# Fitting a nanobody to the helices and loops of a DUF1844 protein

A surface that mixes greasy and polar groups poses a difficult chemical problem: a binder must cover the hydrocarbon without burying hydroxyls and charges that are left with no partner. The site studied here, on a DUF1844 domain-containing protein from Desulfobacteraceae, is of this kind. Its helices interleave leucines with serines, and an adjoining loop sets methionine and proline among acidic residues. All structures and binding effects described here are computed, not measured.

Target sequence: MSEGKGFTMKNGQGPSGKGKKMPTVDFSTFILSLYSSALVQLGEMEDPTTGQKGKNLDLGRQTIDMIVMLEEKTRGNLDNDEANLIKSLVHEVRLAFVRAKG

Starting nanobody (VHH): EVQLQASGGGLVQAGGSLRLSCAASRSNVGNYVIGWYRQAPGKQRELVASITTVDLTIYPDSVKGRFAISRDNAENTVYLQMNSLKPEDTAVYYCNTIYFFPNDFWGQGTQVTVSS

The two are predicted to dock like this:
Amino acid sequence: MSEGKGFTMKNGQGPSGKGKKMPTVDFSTFILSLYSSALVQLGEMEDPTTGQKGKNLDLGRQTIDMIVMLEEKTRGNLDNDEANLIKSLVHEVRLAFVRAKG
Amino acid sequence: EVQLQASGGGLVQAGGSLRLSCAASRSNVGNYVIGWYRQAPGKQRELVASITTVDLTIYPDSVKGRFAISRDNAENTVYLQMNSLKPEDTAVYYCNTIYFFPNDFWGQGTQVTVSS
Repeated sequence: MSEGKGFTMKNGQGPSGKGKKMPTVDFSTFILSLYSSALVQLGEMEDPTTGQKGKNLDLGRQTIDMIVMLEEKTRGNLDNDEANLIKSLVHEVRLAFVRAKG
Repeated sequence: EVQLQASGGGLVQAGGSLRLSCAASRSNVGNYVIGWYRQAPGKQRELVASITTVDLTIYPDSVKGRFAISRDNAENTVYLQMNSLKPEDTAVYYCNTIYFFPNDFWGQGTQVTVSS
């Protein structure tokens, strides 16, 4: 992209247009983002911001608990694709936790 | 930050097909949950396909059955196969990681234009 006629960066960004670069959010994208965070925290996935792996089992466990809580709280209120997704992600993240514990 | 670059866009007639490629510069695509997004003029960027590290794939209803995401670890590339294209699919397409803290690098994207 050519010359940015950029706004001065202060508190409160400039007008519309910047908000449109942020993706829309729905249940599936949110739960995928939590799943990715858990994998990073468990050392199963590289951190996209650093490109490196670390491990924090306590934080990983807390993120798993968030995903499990969301599955429970949304039961009966998801379409089939959403329900299958979170069920699969809970299964996969629990396996990842067992691997991370050694 | 992981930097992903989309390519392979072009002009295609309605009903046609196109395959987009998402390449990483210094990372393995298999290490991330990756999504394809699109943005039409004046619209917010929206997810149209995603693939997890264990190849679970997710699509919104607007493209289900027409788009297919896949990953080829040997080529270090994630693909978006788009079939039965409609004028409504006209947009700039991007790929990026899916993570709780958004990766602000999006690249330039690749334009897909579907003529009626």

Numbering runs sequentially along each chain and follows no antibody scheme. Target residues are marked as such, and all others belong to the binder. Each mutant is built on, and compared with, the best sequence so far, called the working design.

## N31S, I58V and N103L

In CDR1, N31 hydrogen-bonds to target E46. I58 in CDR2 rests on target L32 and L85, while N103 in CDR3 has no lasting contact. The predicted verdict is essentially unchanged binding, so the starting sequence stays.

S31 meets target E46 backbone to backbone, V58 loses target L32, and L103 reaches target P48. These small gains and losses may cancel.

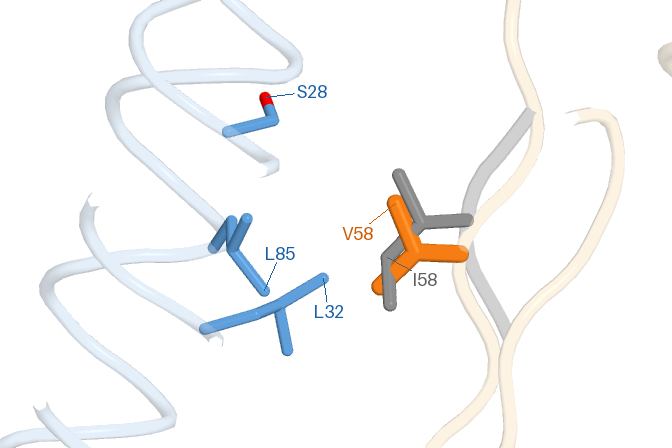
I58V beside target S28, L32 and L85, with the old side chain gray, the new one orange and the target's residues blue. These views use one predicted model apiece and draw its polar contacts as dashes; the discussion ignores those that don't recur across predictions.

## N31S, T53I and V54T

N31S returns with two CDR2 mutations. T53 only grazes target Y35, L39 and M45, and V54 lies against target E92. The set is predicted to enhance affinity and becomes the working design.

I53 packs against target L39 and M45, and V33 also reaches that methionine. T54, similar in shape to valine, adds a hydrogen bond to target E92. Matching hydrocarbon to hydrocarbon and hydroxyl to carboxylate plausibly explains the gain, though no mutation is isolated.

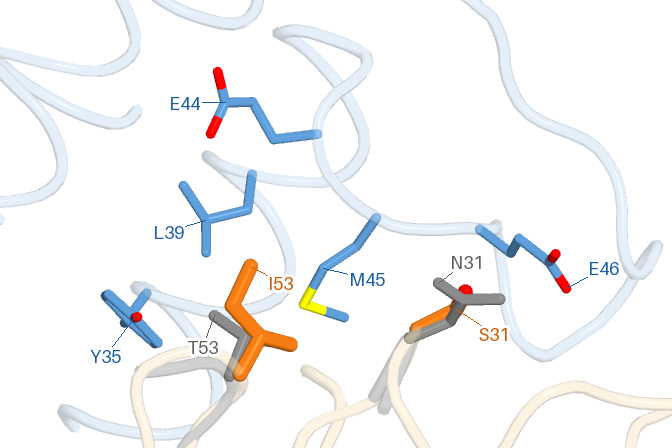
T53I and N31S near target Y35, L39, M45 and E46.

## T54R, Y99T and P102M

T54 bonds to target E92. In CDR3, Y99 spans target S36, S37, V40, D47, P48 and T49, and P102 touches target M22. The computed effect on binding is unfavorable, and the mutant is set aside.

T99 retains only target P48, and M102 moves to target P23. R54 forms a salt bridge with target E44 but approaches the like charge of target R99. Lost tyrosine packing and repulsion could both contribute.

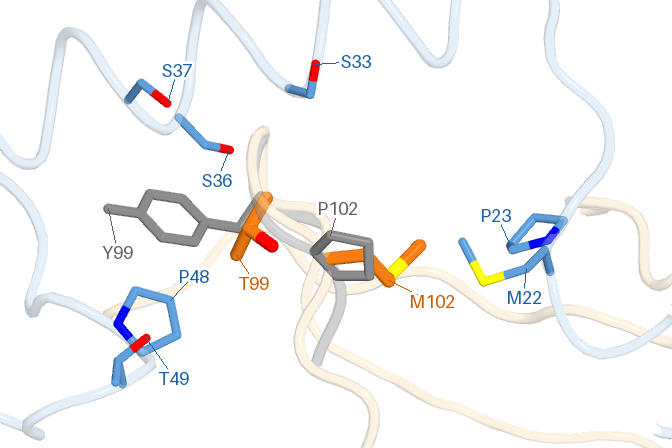
Y99T and P102M with target M22, P23, S36, S37 and P48.

## Y32F, I98L and Y99S

Y32 hydrogen-bonds to target E46, I98 packs against target L32 and S33, and Y99 bridges helix and loop. In predicted binding, this mutant is inferior to the working design and is dropped.

L98 preserves the isoleucine's contacts, but F32 lacks the bonding hydroxyl and S99 scarcely reaches the target. The latter two are the likelier causes.

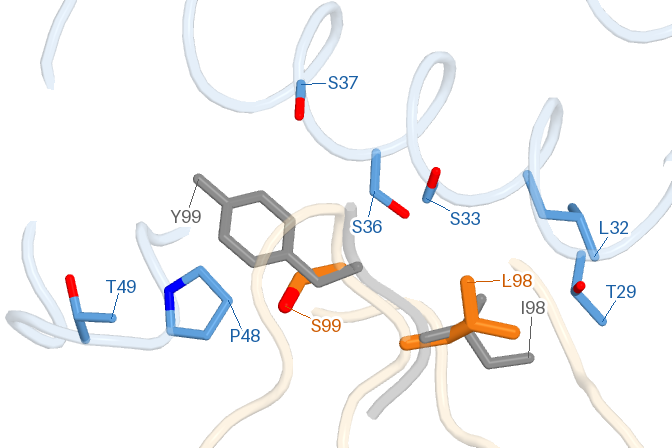
Y99S and I98L facing target L32, S33, S36, S37 and P48.

## V33T, Y99I and P102L

V33 sits against target Y35 and M45, Y99 lies between helix and loop, and P102 touches target M22. With these mutations the binder is expected to bind far worse, and none is kept.

T33 trades its packing for a hydrogen bond to target S36. I99 holds only target S36 and P48, L102 turns to that proline, and F100 leaves target L34. A new polar bond apparently cannot repay so much lost packing.

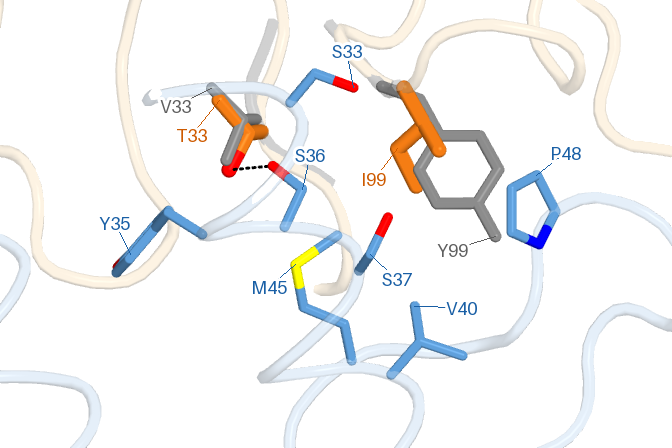
Y99I and V33T among target Y35, S36, V40, M45 and P48.

## S31K, I53R and T54G

S31 contacts target E46, I53 covers target L39 and M45, and T54 bonds to target E92. The modelled verdict is reduced binding, so the working design stands.

K31 forms a salt bridge with target E46, and R53 bonds to the backbone of target E44. However, target L39 is released and G54 has no hydroxyl to offer. Exposed charges, which compete with water, probably make poor substitutes for the earlier fit.

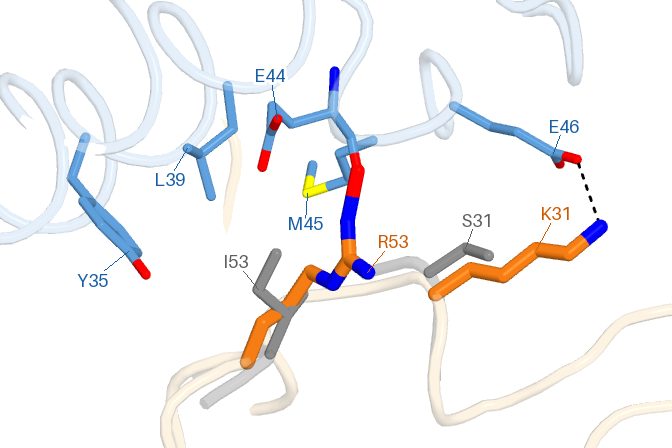
I53R and S31K near target L39, E44, M45 and E46.

## T97Y and I98L

T97 touches target P48, while I98 packs on target L32 and S33 and bonds through its backbone to target S36. The pair is predicted to reduce affinity and is discarded.

Y97 finds no additional partner, and L98 loses target S33. The contacts change too little to explain the result clearly.

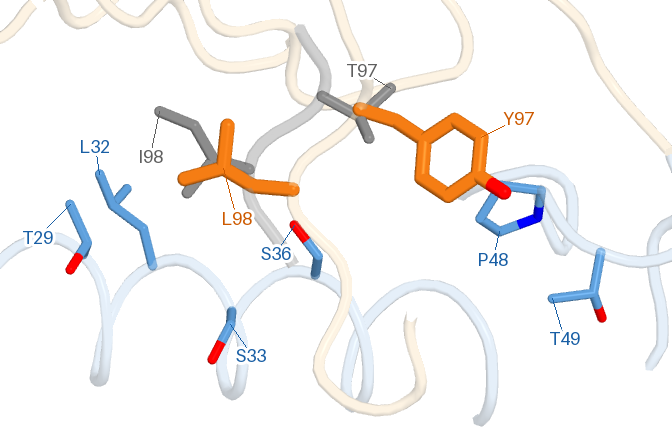
I98L and T97Y beside target L32, S33, S36 and P48.

## F101P and D104E

Neither F101 nor D104, both in CDR3, touches the target consistently. The computed call on binding is favorable, and this mutant becomes the working design.

The new residues also lack steady contacts, but neighboring F100 gains packing on target S33 and backbone hydrogen bonds to target S33 and S37. Some framework contacts with target K20 and T29 lapse. Proline restricts backbone rotation and may hold the loop in a suitable shape, although its effect is not separated from that of E104.

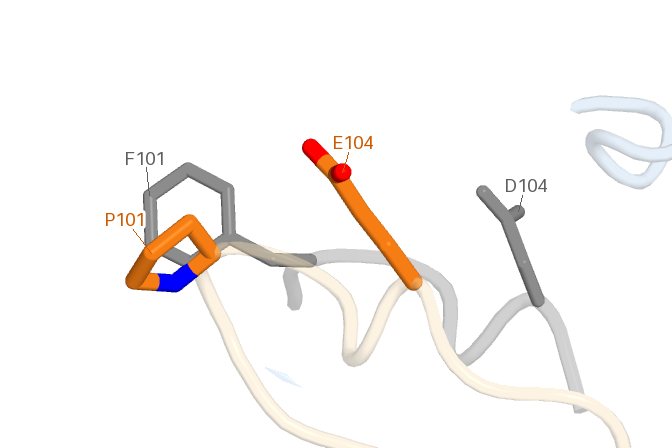
D104E and F101P, with no target residue close enough to be drawn.

## T52M and F100N

T52 rests on target Y35, and F100 lies across target F30, S33 and L34. In modelled binding, the mutant falls far below the working design and is not retained.

M52 still touches target Y35. N100 keeps the backbone bonds but loses target F30 and L34, and the binder shifts, breaking framework contacts with target K20, M22 and P23. This suggests that the phenyl ring helps anchor the whole pose.

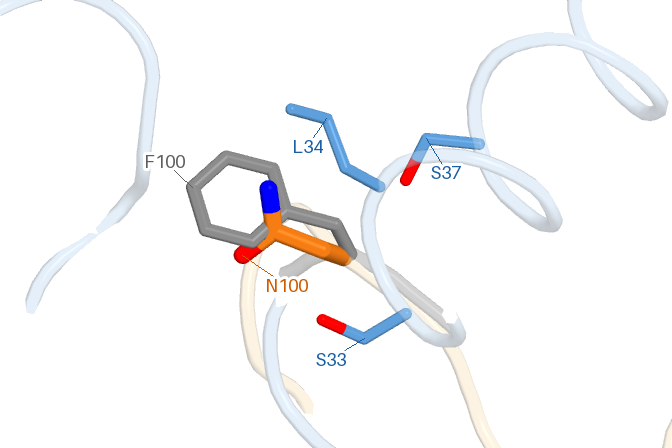
F100N near target S33, L34 and S37, with the old binder laid onto the new pose.

## S31N and L56R

S31 meets the backbone of target E46, and L56 in CDR2 brushes target L85 and L89. The binder is predicted to bind about as well as before, and the working design is unchanged.

N31 regains its original bond. R56 hydrogen-bonds to target S88 and forms a salt bridge with target E92, while T54 loses its packing there. The cost of stripping water from these charges may offset their attraction.

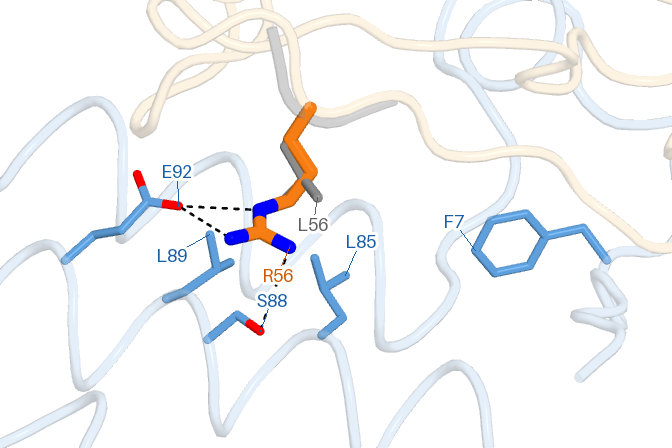
L56R beside target L85, S88, L89 and E92.

## T52I and Y99Q

T52 touches target Y35, and Y99 now covers target S36, S37, V40 and P48. The predicted verdict is sharply reduced binding, and both mutations are dropped.

I52 adds contact with target E92, but Q99 holds only target P48, and F100 loses its grip on target S33. A flexible amide seems unable to replace the broad ring, and the disturbance may spread along CDR3.

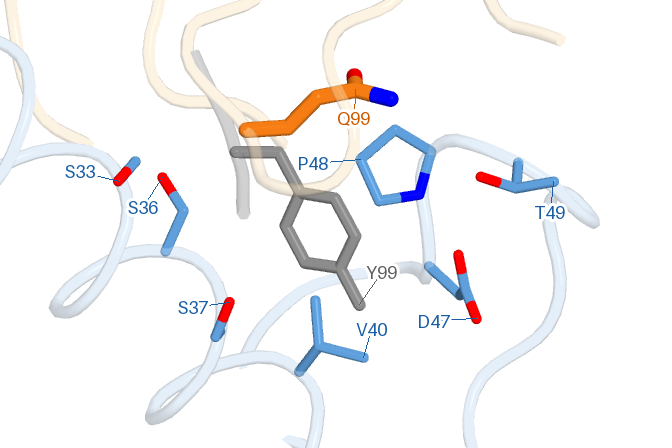
Y99Q with target S36, S37, V40 and P48.

## I53L, T54V and F100L

I53 covers target L39 and M45, T54 bonds to target E92, and F100 reaches target F30 and L34. The combination lowers computed affinity and is set aside.

L53 misses target L39, V54 cannot hydrogen-bond through its side chain, and L100 loses both hydrophobic partners. Each mutation looks conservative, yet each removes an interaction, so shape appears to matter alongside hydrophobicity.

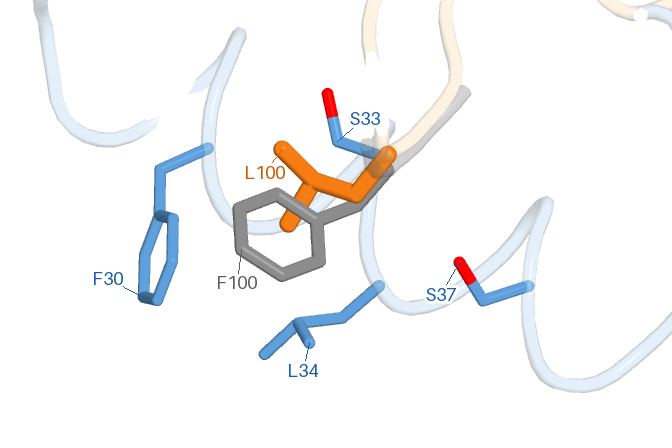
F100L facing target F30, S33, L34 and S37.

## V33T and Y99L

V33 packs against target Y35 and M45, and Y99 extends to target V40. The predicted effect on binding is strongly unfavorable, so the working design stands.

T33 again abandons its partners, bonding to target S36 and touching target L32. L99 keeps the tyrosine's contacts except target V40. Since that loss looks modest, the polar residue at position 33 may share the blame.

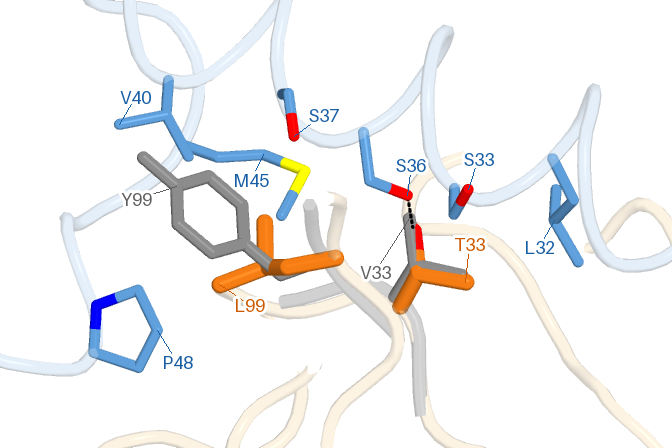
Y99L and V33T among target L32, S36, V40, M45 and P48.

## N28Y and S31M

In CDR1, N28 lies just within reach of target E46, which S31 contacts directly. In expected binding, the mutant is on par with the working design and does not replace it.

Y28 finds no stable partner, while M31 spreads over target M45, E46 and K53 but loses the backbone bond. This edge of the interface seems tolerant, with little reward for bulk.

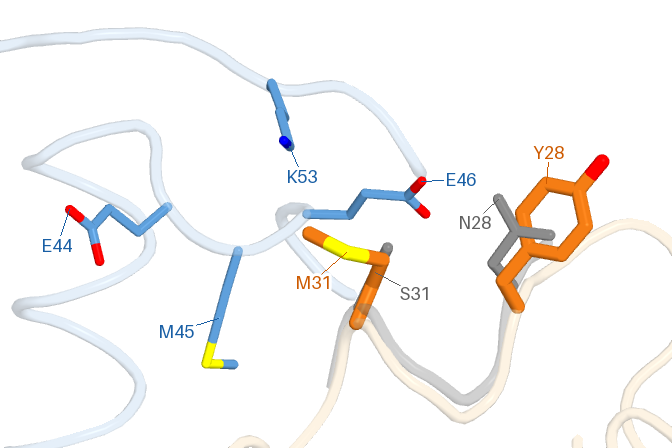
S31M and N28Y near target M45, E46 and K53.

## S31A and T54P

S31 bonds to target E46 through its backbone, and T54 bonds to target E92. The binder ends up binding worse in the prediction, and neither mutation is kept.

A31 preserves the serine's contacts. P54 cannot donate a hydrogen bond, and nearby T52 leaves target Y35. The proline is therefore the likelier cause, perhaps by also reshaping CDR2.

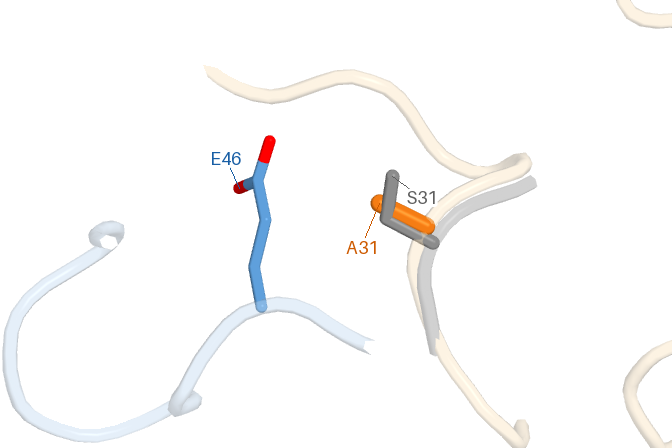
S31A beside target E46.

## T52D, I58D and F100I

T52 rests on target Y35, I58 on target L32 and L85, and F100 on target F30, S33 and L34. The computed verdict is much weaker binding, and the mutant is discarded.

The pose shifts. D52 bonds to target Y35 but sits near the negative target E92, which loses its bond to T54. D58 presses a charge against target L85, and I100 loses target L34 and the backbone bonds. Any of these could be costly.

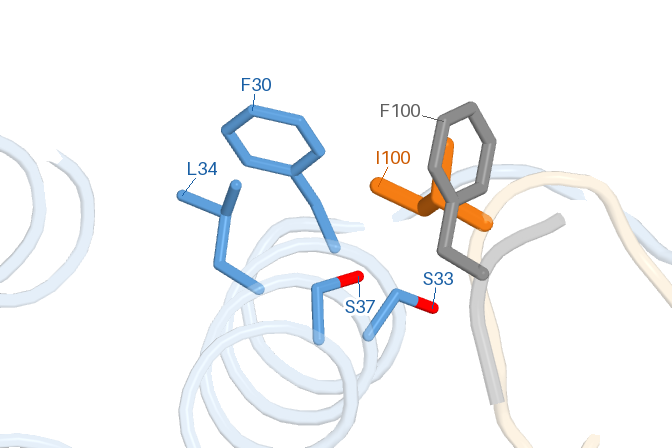
F100I with target F30, S33, L34 and S37.

## I58V, N103L and E104D

I58 touches target L32 and L85, whereas N103 and E104 have no persistent contacts. The set raises predicted affinity and becomes the working design.

V58 keeps both leucines, L56 settles against target L85, and L103 packs on target P48. D104 remains clear of the target. I58V and N103L appeared in a neutral mutant earlier, so their value may depend on context, perhaps on the intervening changes in CDR2 or the proline in CDR3.

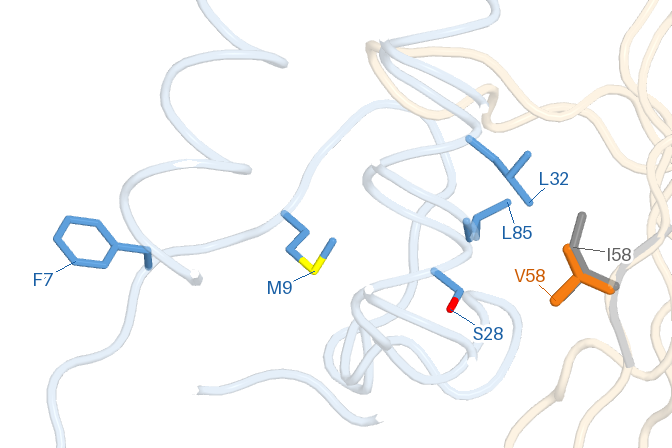
I58V near target S28, L32 and L85.

## S31L, I98T and Y99R

S31 contacts target E46, I98 packs against target L32 and S33, and Y99 touches target S37, V40 and P48. The modelled call on binding is strongly unfavorable, and the working design is retained.

L31 adds target K53, while T98 loses target L32. R99 forms a salt bridge with target D47 and bonds to target T49, but leaves the helix. Polar links to the loop apparently cannot replace packing on the helix.

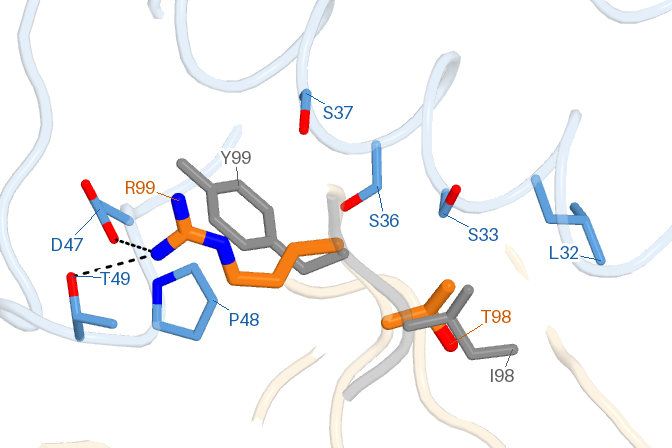
Y99R and I98T facing target L32, S37, D47, P48 and T49.

## Y99N and F100L

Y99 reaches target S37, V40 and P48, and F100 covers target F30, S33 and L34. In predicted binding, the mutant is inferior to the working design and is dropped.

N99 retains only target P48, and L100 again loses target F30 and L34. Both smaller side chains probably leave uncovered the surface that the rings occupied.

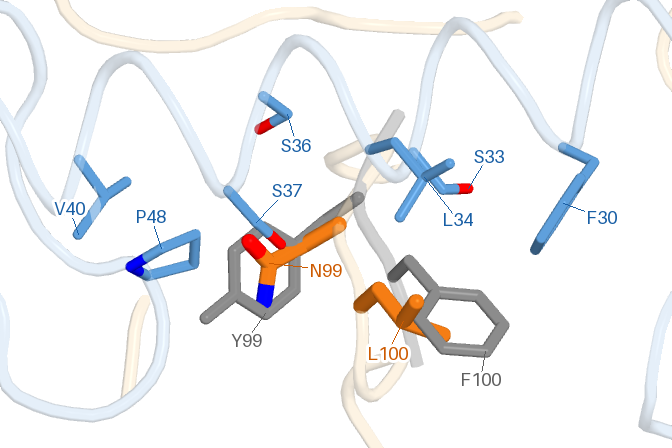
Y99N and F100L among target F30, L34, S37, V40 and P48.

## What the target asks of a binder

The best design carries N31S, T53I, V54T, I58V, F101P and N103L. Its modelled interface is confident, and it is predicted to bind far better than the starting nanobody.

Final sequence: EVQLQASGGGLVQAGGSLRLSCAASRSNVGSYVIGWYRQAPGKQRELVASITITDLTVYPDSVKGRFAISRDNAENTVYLQMNSLKPEDTAVYYCNTIYFPPLDFWGQGTQVTVSS

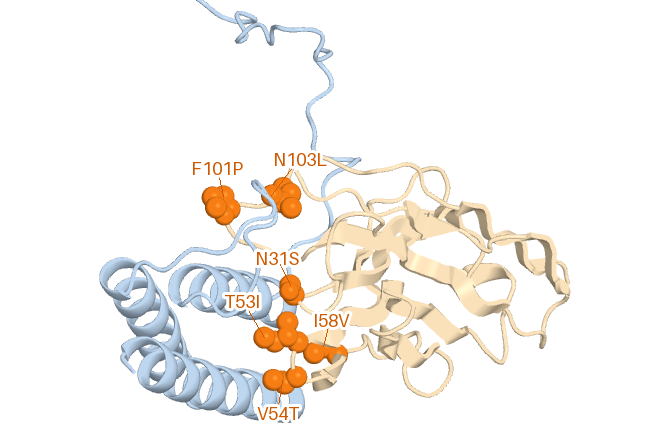
The final complex, with the target pale blue, the binder pale orange and side chains that differ from the start as orange spheres.

The predictions favor an aromatic pair in CDR3, with Y99 bridging target V40 and P48, and F100 covering target F30 and L34. Every mutant replacing either fares worse, although each also carries other mutations. Around this pair, they favor I98 against target L32, proline at 101 and leucine at 103 beside target P48.

Elsewhere, the preferred side chains are branched and nonpolar at 33, 53 and 58, facing target Y35, L39, M45 and the leucines L32 and L85. Hydroxyls suit 32 and 54, opposite target E46 and E92. Position 31 appears permissive, and the framework contacts along target K20 to T24 persist without mutation.

The predictions argue against shrinking the aromatic pair, putting polar groups on the hydrophobic patches, placing an acid near target E92, or giving up close packing for a salt bridge.